Client: The target is a RidA family protein from Phenylobacterium sp.

Target sequence: MAGRKLATLFIIGTTDGGAAIGGATADAARRVMDNIKRAVEAGGLTMDHLAWVQVFSSNLANHQVFNEVYRSYFKGPLPARAYLGADHLLGEARFEVMGIAVGKGT

Starting nanobody, numbered sequentially: QVQLQESGGGLVQPGGSLRLSCAASGSDYEFLMSGWYRQAPGKQRELVAAILIDDNTYYADSVKGRFTISRDNAKNTVYLQMNSLKPEDTAVYYCTAVVLESAEQYWGQGTQVTVSS

Co-folded model of the target and the binder:
Amino acid sequence: MAGRKLATLFIIGTTDGGAAIGGATADAARRVMDNIKRAVEAGGLTMDHLAWVQVFSSNLANHQVFNEVYRSYFKGPLPARAYLGADHLLGEARFEVMGIAVGKGT
Amino acid sequence: QVQLQESGGGLVQPGGSLRLSCAASGSDYEFLMSGWYRQAPGKQRELVAAILIDDNTYYADSVKGRFTISRDNAKNTVYLQMNSLKPEDTAVYYCTAVVLESAEQYWGQGTQVTVSS
Repeated sequence: MAGRKLATLFIIGTTDGGAAIGGATADAARRVMDNIKRAVEAGGLTMDHLAWVQVFSSNLANHQVFNEVYRSYFKGPLPARAYLGADHLLGEARFEVMGIAVGKGT
Repeated sequence: QVQLQESGGGLVQPGGSLRLSCAASGSDYEFLMSGWYRQAPGKQRELVAAILIDDNTYYADSVKGRFTISRDNAKNTVYLQMNSLKPEDTAVYYCTAVVLESAEQYWGQGTQVTVSS
């Protein structure tokens, strides 16, 4: 049983879909962040409840483009983040994102 | 500073079991998350299992039903019980923990698990 003050929502890592889209890196970043946002909102929380985020990127050179998109999803201070490189992501995705949102417990 | 020490790795036959331990020392931090990643040669690091501050747990699909994460707060130790082991579970297993207040993440040095006949 969770502590009364905190409840967590673990957001399963999701990708930008990779595949046939092939478009701009910013669009891939938006797709993955939209998926995270949907998952957080389905859990009854907002993006500003994210406390920790982990990003895998298939090309670390995309860091600046990803960050510009990433920042646009938060109204308050950014959560702490790990940004890690990977040789290959499923479905030839460019990004995979997971996180932990923290809300008020019961 | 938090220090994480893994133990319990080794060589085991397919179908066997191992129990990994991760002992935390150094400071009395509350952890938002404690968990296990693994990395096989040539593959990306993969989150295997996590236990969150509210005892919520996560398992990768590849290990669901076979692996169980648990925590003993009195010992500041997290366990990964690995049953029905397969050759594809062969990897270095890394303990990790995320401090609640700072969200700073710490890693152990890794323990090798090898599943082969």

Consultant: Every structure and binding outcome here is a computed prediction, not a measurement.

Client: What does D54Y/Q105E do to the starting design, our reference?

Consultant: Predicted affinity is much lower. In the reference, CDR2's D54 hydrogen-bonds to the target's T8, including its backbone, and CDR3's Q105 rests against the target's W52. The variant has no reliable placement, so its contacts are unknown. A bulky tyrosine probably cannot reproduce aspartate's short-range bonds, though the added charge at 105 may also matter.

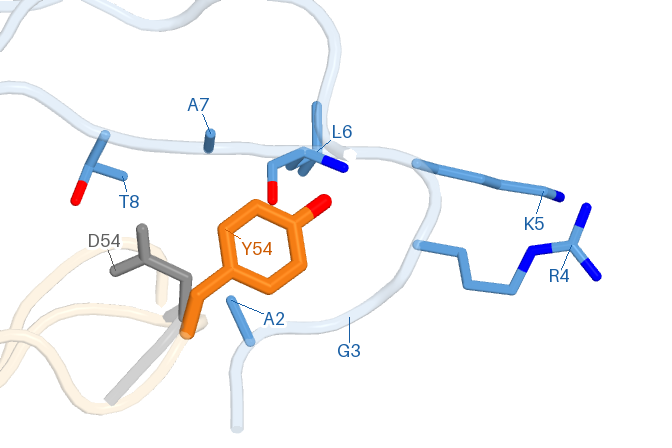
D54Y is overlaid on the reference pose near target L6, A7 and T8, with the old side chain gray, the new one orange and target residues blue. Each close-up shows one of several predicted models, with close polar atoms joined by dashes; the text follows the consensus of the predictions, so the two can differ.

Client: And M33Y/Y58A?

Consultant: This pair lowers predicted affinity sharply, leaving the binding mode unresolved. M33 in CDR1 ordinarily touches the target's W52 and I100, while Y58 in CDR2 covers its F10 and I12. One swap brings a hydroxyl to a greasy patch and the other removes a ring; either could be responsible.

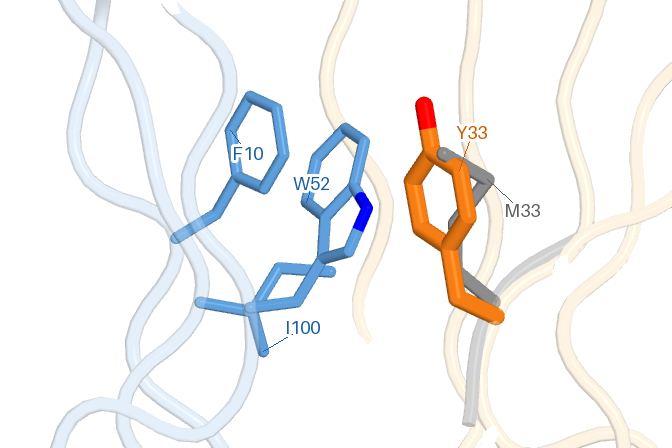
M33Y is overlaid on the reference pose beside target F10, W52 and I100.

Client: How does L52F/A103L fare?

Consultant: Predicted affinity falls a long way, and no dependable complex emerges. CDR2's L52 sits against the target's T8, F10 and I100, where phenylalanine may be too large. CDR3's A103 only grazes the target's A51, W52 and A80, so leucine's effect there is hard to judge.

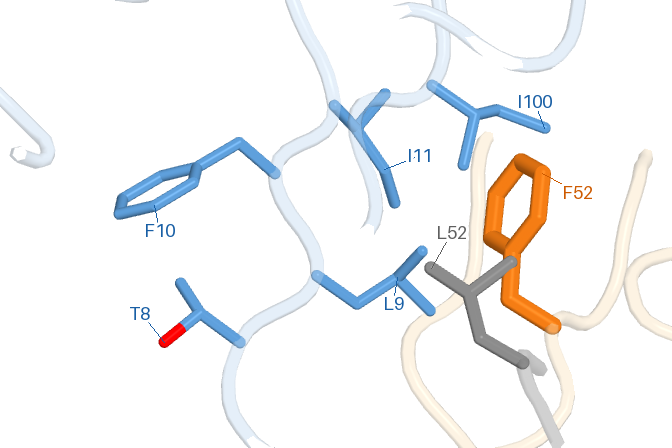
L52F is shown with target T8, F10 and I100.

Client: What about L32I/N56Y/L100Y?

Consultant: Much lower predicted affinity. In the reference, CDR1's L32 leans on the target's I100, CDR2's N56 brushes its T8, and CDR3's L100 has no consistent partner. Earlier branching at 32 or two new rings could disturb the fit, but with the variant's position uncertain, contacts cannot say which.

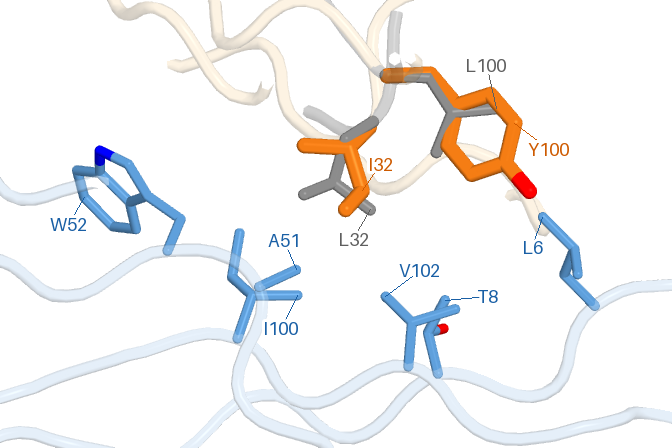
L32I and L100Y appear near target L6, W52, I100 and V102.

Client: What happens with L32V/D54E/Y58H?

Consultant: The predicted affinity is far below the reference's, with no trustworthy arrangement. Valine shortens the reach toward the target's I100, and histidine is more polar over its F10 and I12. Glutamate keeps the charge at binder position 54, but its extra carbon may misplace the bonds to target T8.

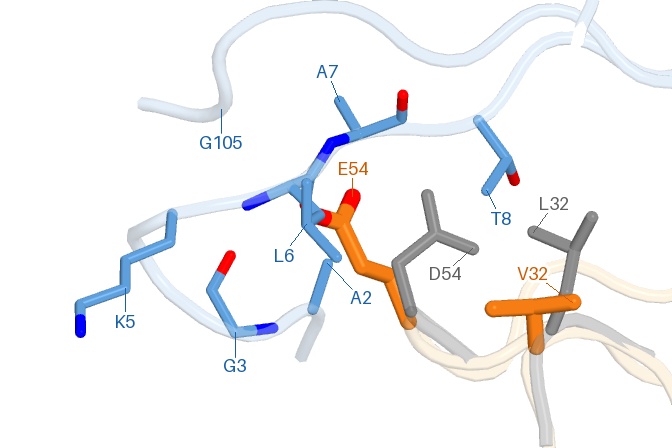
D54E and L32V are overlaid on the reference pose near target L6, A7 and T8.

Client: And L32M/Y58V?

Consultant: Predicted affinity drops steeply, and the nanobody finds no settled position. Both new side chains are hydrophobic, like their partners in the reference: target I100 for position 32, target F10 and I12 for 58. Greasiness alone seems insufficient, so shape may matter.

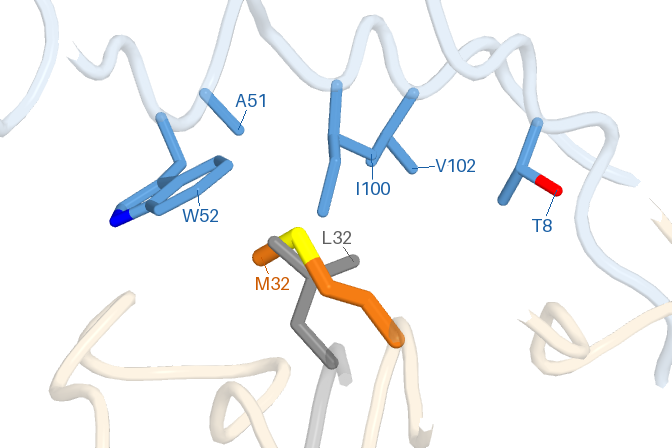
L32M is shown among target W52, I100 and V102.

Client: What comes of L52G/Q105L?

Consultant: A large loss in predicted affinity. Glycine removes the side chain that meets the target's T8, F10 and I100, and may loosen CDR2. Leucine replaces a polar amide beside the target's W52, which looks reasonable chemically, but there is no credible complex in which to check it.

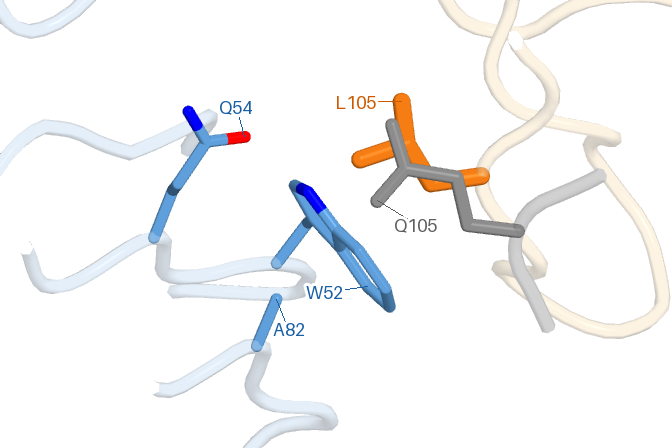
Q105L appears beside target W52, Q54 and A82.

Client: How about L32Q/L52V/N56D?

Consultant: Predicted affinity is again much lower, with the docking uncertain. Glutamine puts a polar group by the target's I100, valine branches close to the backbone by its F10, and aspartate adds charge near its T8. That charge also joins the binder's acidic D54 and D55, which could strain the loop.

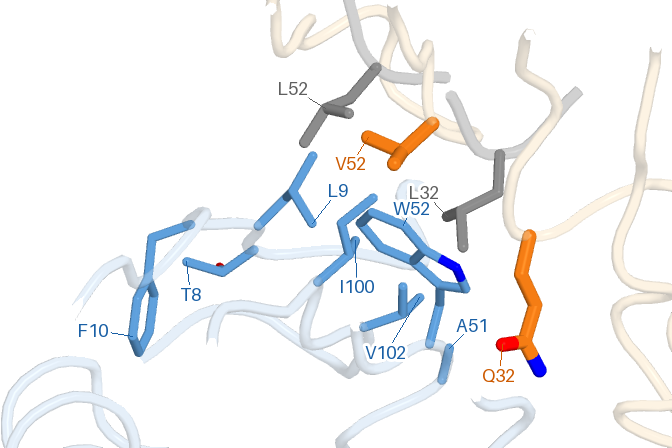
L32Q and L52V are shown with target T8, F10, W52 and I100.

Client: What does I53F/D55A/V98T give?

Consultant: It gives far lower predicted affinity and no clear binding mode. CDR2's I53 normally contacts the target's L6, and CDR3's V98 its W52; the binder's D55 has no regular partner. The ring may crowd the first contact, or threonine's hydroxyl may suit the second poorly.

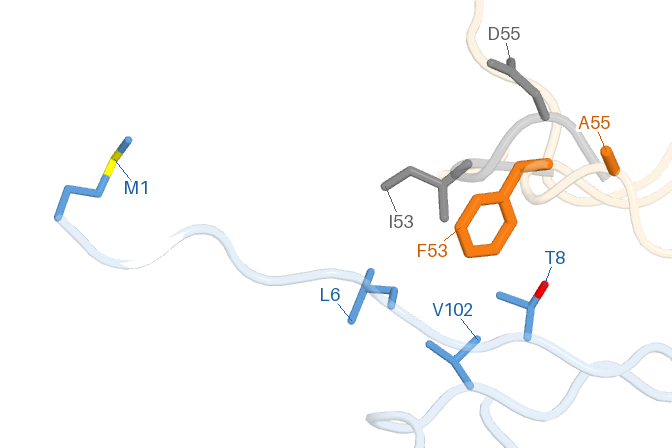
I53F and D55A appear near target M1, L6, T8 and V102.

Client: And D55V/V98M?

Consultant: Predicted affinity is sharply lower here too, without a believable placement. Methionine is longer than the valine lying against the target's W52 and may not fit. The binder's D55 could also help shape the CDR2 turn despite lacking a lasting target contact.

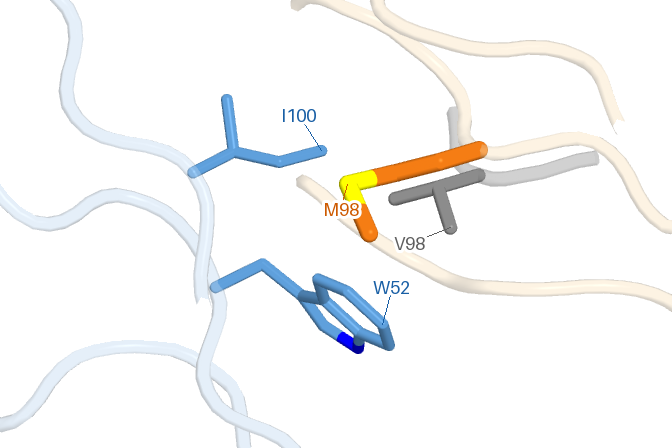
V98M is shown beside target W52 and I100.

Client: What about E30D/M33F/V98L?

Consultant: The design ranks far lower in predicted affinity, and its contacts cannot be read. CDR1's E30 has no stable partner in the reference, whereas the binder's M33 and V98 both meet the target's W52. Enlarging both together might overfill that space, although neither is tested alone.

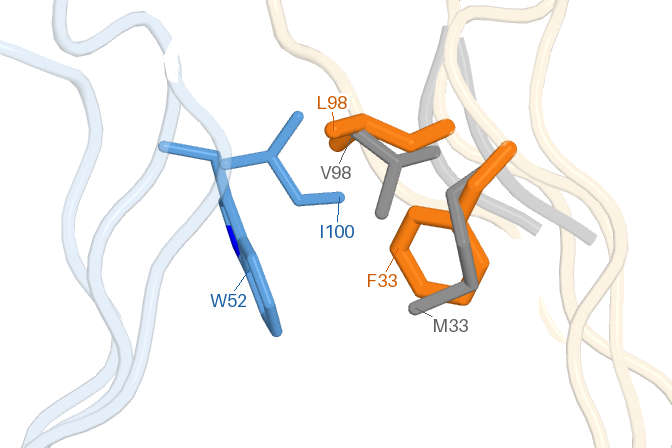
M33F and V98L are shown with target W52 and I100.

Client: How does D54L/Y58L do?

Consultant: Predicted affinity is much reduced, and the complex is poorly defined. Leucine is close to aspartate in size, but its side chain cannot hydrogen-bond to the target's T8. That is a plausible cost, confounded by replacing the ring over the target's F10 and I12.

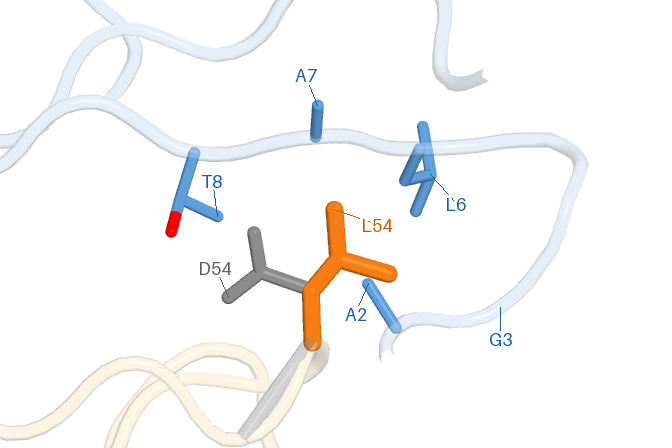
D54L is overlaid on the reference pose near target L6, A7 and T8.

Client: What is the result for M33F/L52A/A103K?

Consultant: Predicted affinity is higher, and this becomes the reference. The binder's F33 keeps methionine's contacts with target W52 and I100 and adds F10. Its A52 still touches target T8 and F10 but gives up I100. Its K103 now rests on target A51 and A80, which alanine only skimmed. Elsewhere, the binder's N56 gains a hydrogen bond to the backbone of target T8, while framework L47 loses target F10.

Client: How does that square with the earlier design containing M33F?

Consultant: That one kept L52 and carried other swaps. My inference is that alanine makes room for the ring, since binder positions 33 and 52 face the same patch. No variant isolates this, and lysine may contribute.

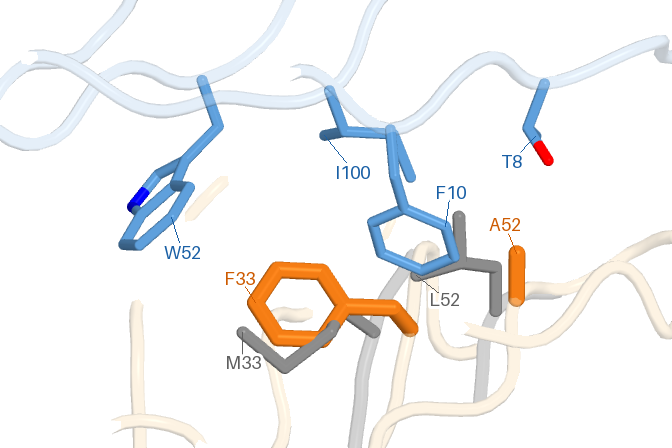
L52A and M33F are shown against target T8, F10, W52 and I100.

Client: From this reference, what does F33A/I53V/Y58W do?

Consultant: It lowers predicted affinity greatly, and the placement becomes unreliable. With alanine at both 33 and 52, the binder probably leaves a hollow over the target's F10, W52 and I100. Valine also offers less to the target's L6, and tryptophan adds bulk by its I12.

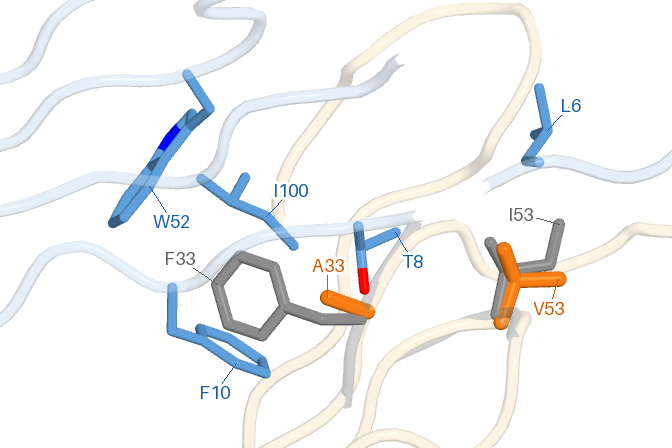
F33A and I53V are overlaid on the reference pose near target L6, F10, W52 and I100.

Client: And L32A/V98I/L100R?

Consultant: Predicted affinity is far lower, with no convincing complex. All three alter hydrophobic contacts: the binder's L32 with target I100, V98 with target W52, and L100, in this reference, with target L6. Lost surface, extra bulk and a new charge are all possible causes.

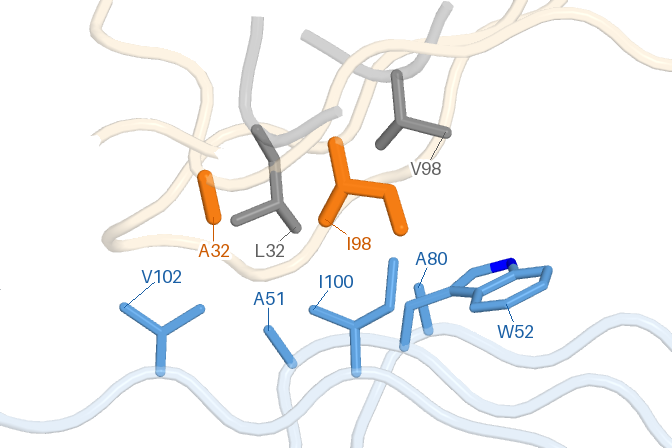
L32A and V98I appear near target W52, I100 and V102.

Client: What about F33H/D54N?

Consultant: A steep fall in predicted affinity, and the orientation is left in doubt. Histidine keeps a ring but makes it polar against the target's F10, W52 and I100. Asparagine turns one hydrogen-bond acceptor into a donor where aspartate touches target A7 and bonds to T8. Similar shapes apparently do not suffice.

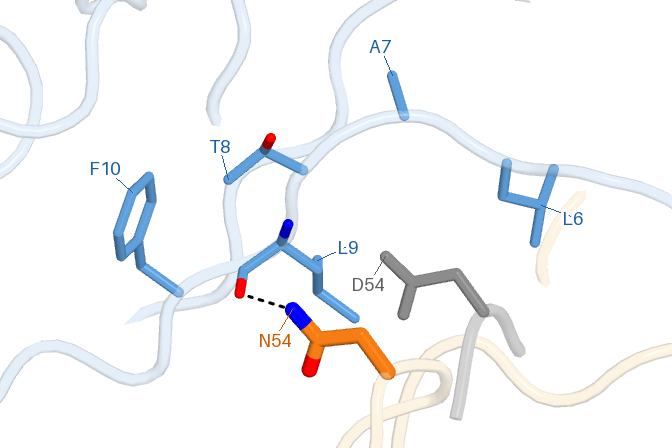
D54N is shown along target L6 through F10.

Client: How does F33L/N56D/T57I compare?

Consultant: Its predicted affinity is much lower, and its fit is undetermined. Leucine may fill the space by the target's F10, W52 and I100 less well. Aspartate lacks the amide donor with which the binder's N56 may bond to the backbone of target T8. CDR2's T57 has only a faint contact with target F10 to lose.

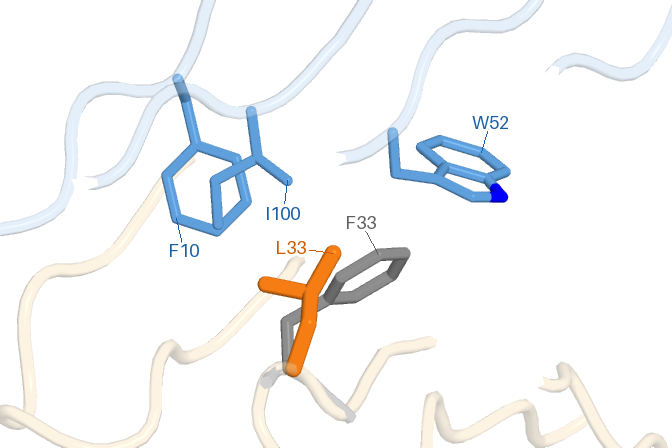
F33L is overlaid on the reference pose beside target F10, W52 and I100.

Client: And Y58A/S102T?

Consultant: Predicted affinity is higher, so both swaps carry forward. The binder's A58 still touches the target's F10 and I12, while CDR3 position 102 has no persistent contact before or after. In the framework, L47 gains target I12 and Y37 gains close contact with target Q54. Removing the ring may let the framework settle closer, though threonine's share is unknown. Y58A fared poorly alongside M33Y, so its effect should be read in context.

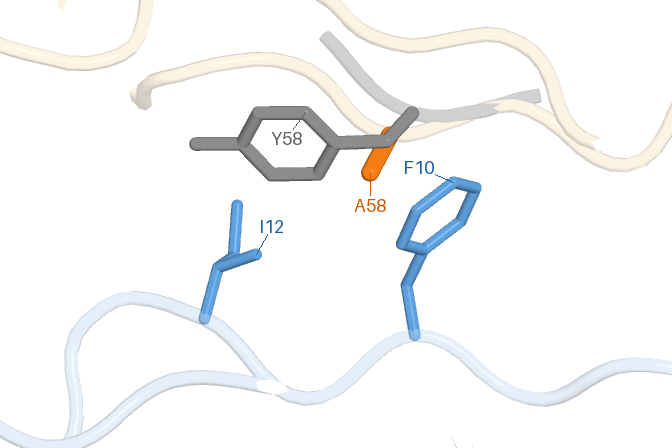
Y58A is shown beside target F10 and I12.

Client: Which design is best overall?

Consultant: That last one, carrying M33F/L52A/Y58A/S102T/A103K. Its predicted affinity is far higher than the start's, and the modelled interface is moderately confident.

Final sequence: QVQLQESGGGLVQPGGSLRLSCAASGSDYEFLFSGWYRQAPGKQRELVAAIAIDDNTAYADSVKGRFTISRDNAKNTVYLQMNSLKPEDTAVYYCTAVVLETKEQYWGQGTQVTVSS

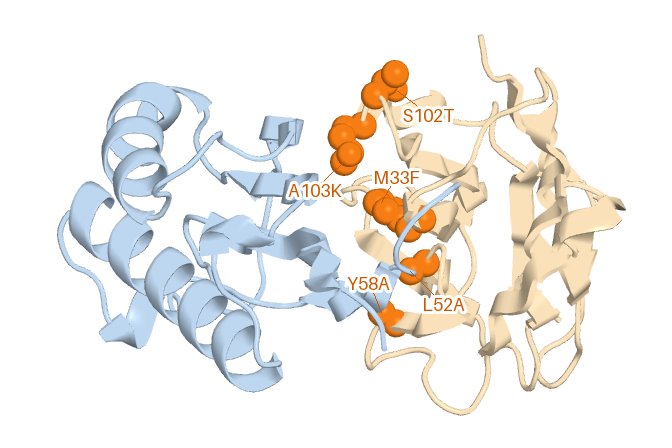
The final complex shows the target in pale blue and the binder in pale orange, with side chains that differ from the start as orange spheres.

Client: What does this target want from a binder?

Consultant: The predictions favor close hydrophobic cover of its strands. Phenylalanine at binder position 33 spans target F10, W52 and I100, with alanines at 50, 52 and 58 around F10. The binder's L32 meets target I100, V98 meets W52, I53 and L100 meet L6, and K103 lies against A51 and A80.

They also favor hydrogen bonds from the binder's D54 and N56 to target T8, and from framework Y37 to target Q54. Framework L47 adds contact with target I12 and M98, and Q44 with A86.

The predictions argue against polar or tiny side chains at binder position 33, extra bulk at 52, and replacing L32, I53, D54, N56 or V98. Because the swaps always come in groups, these cautions apply most firmly to the combinations tried.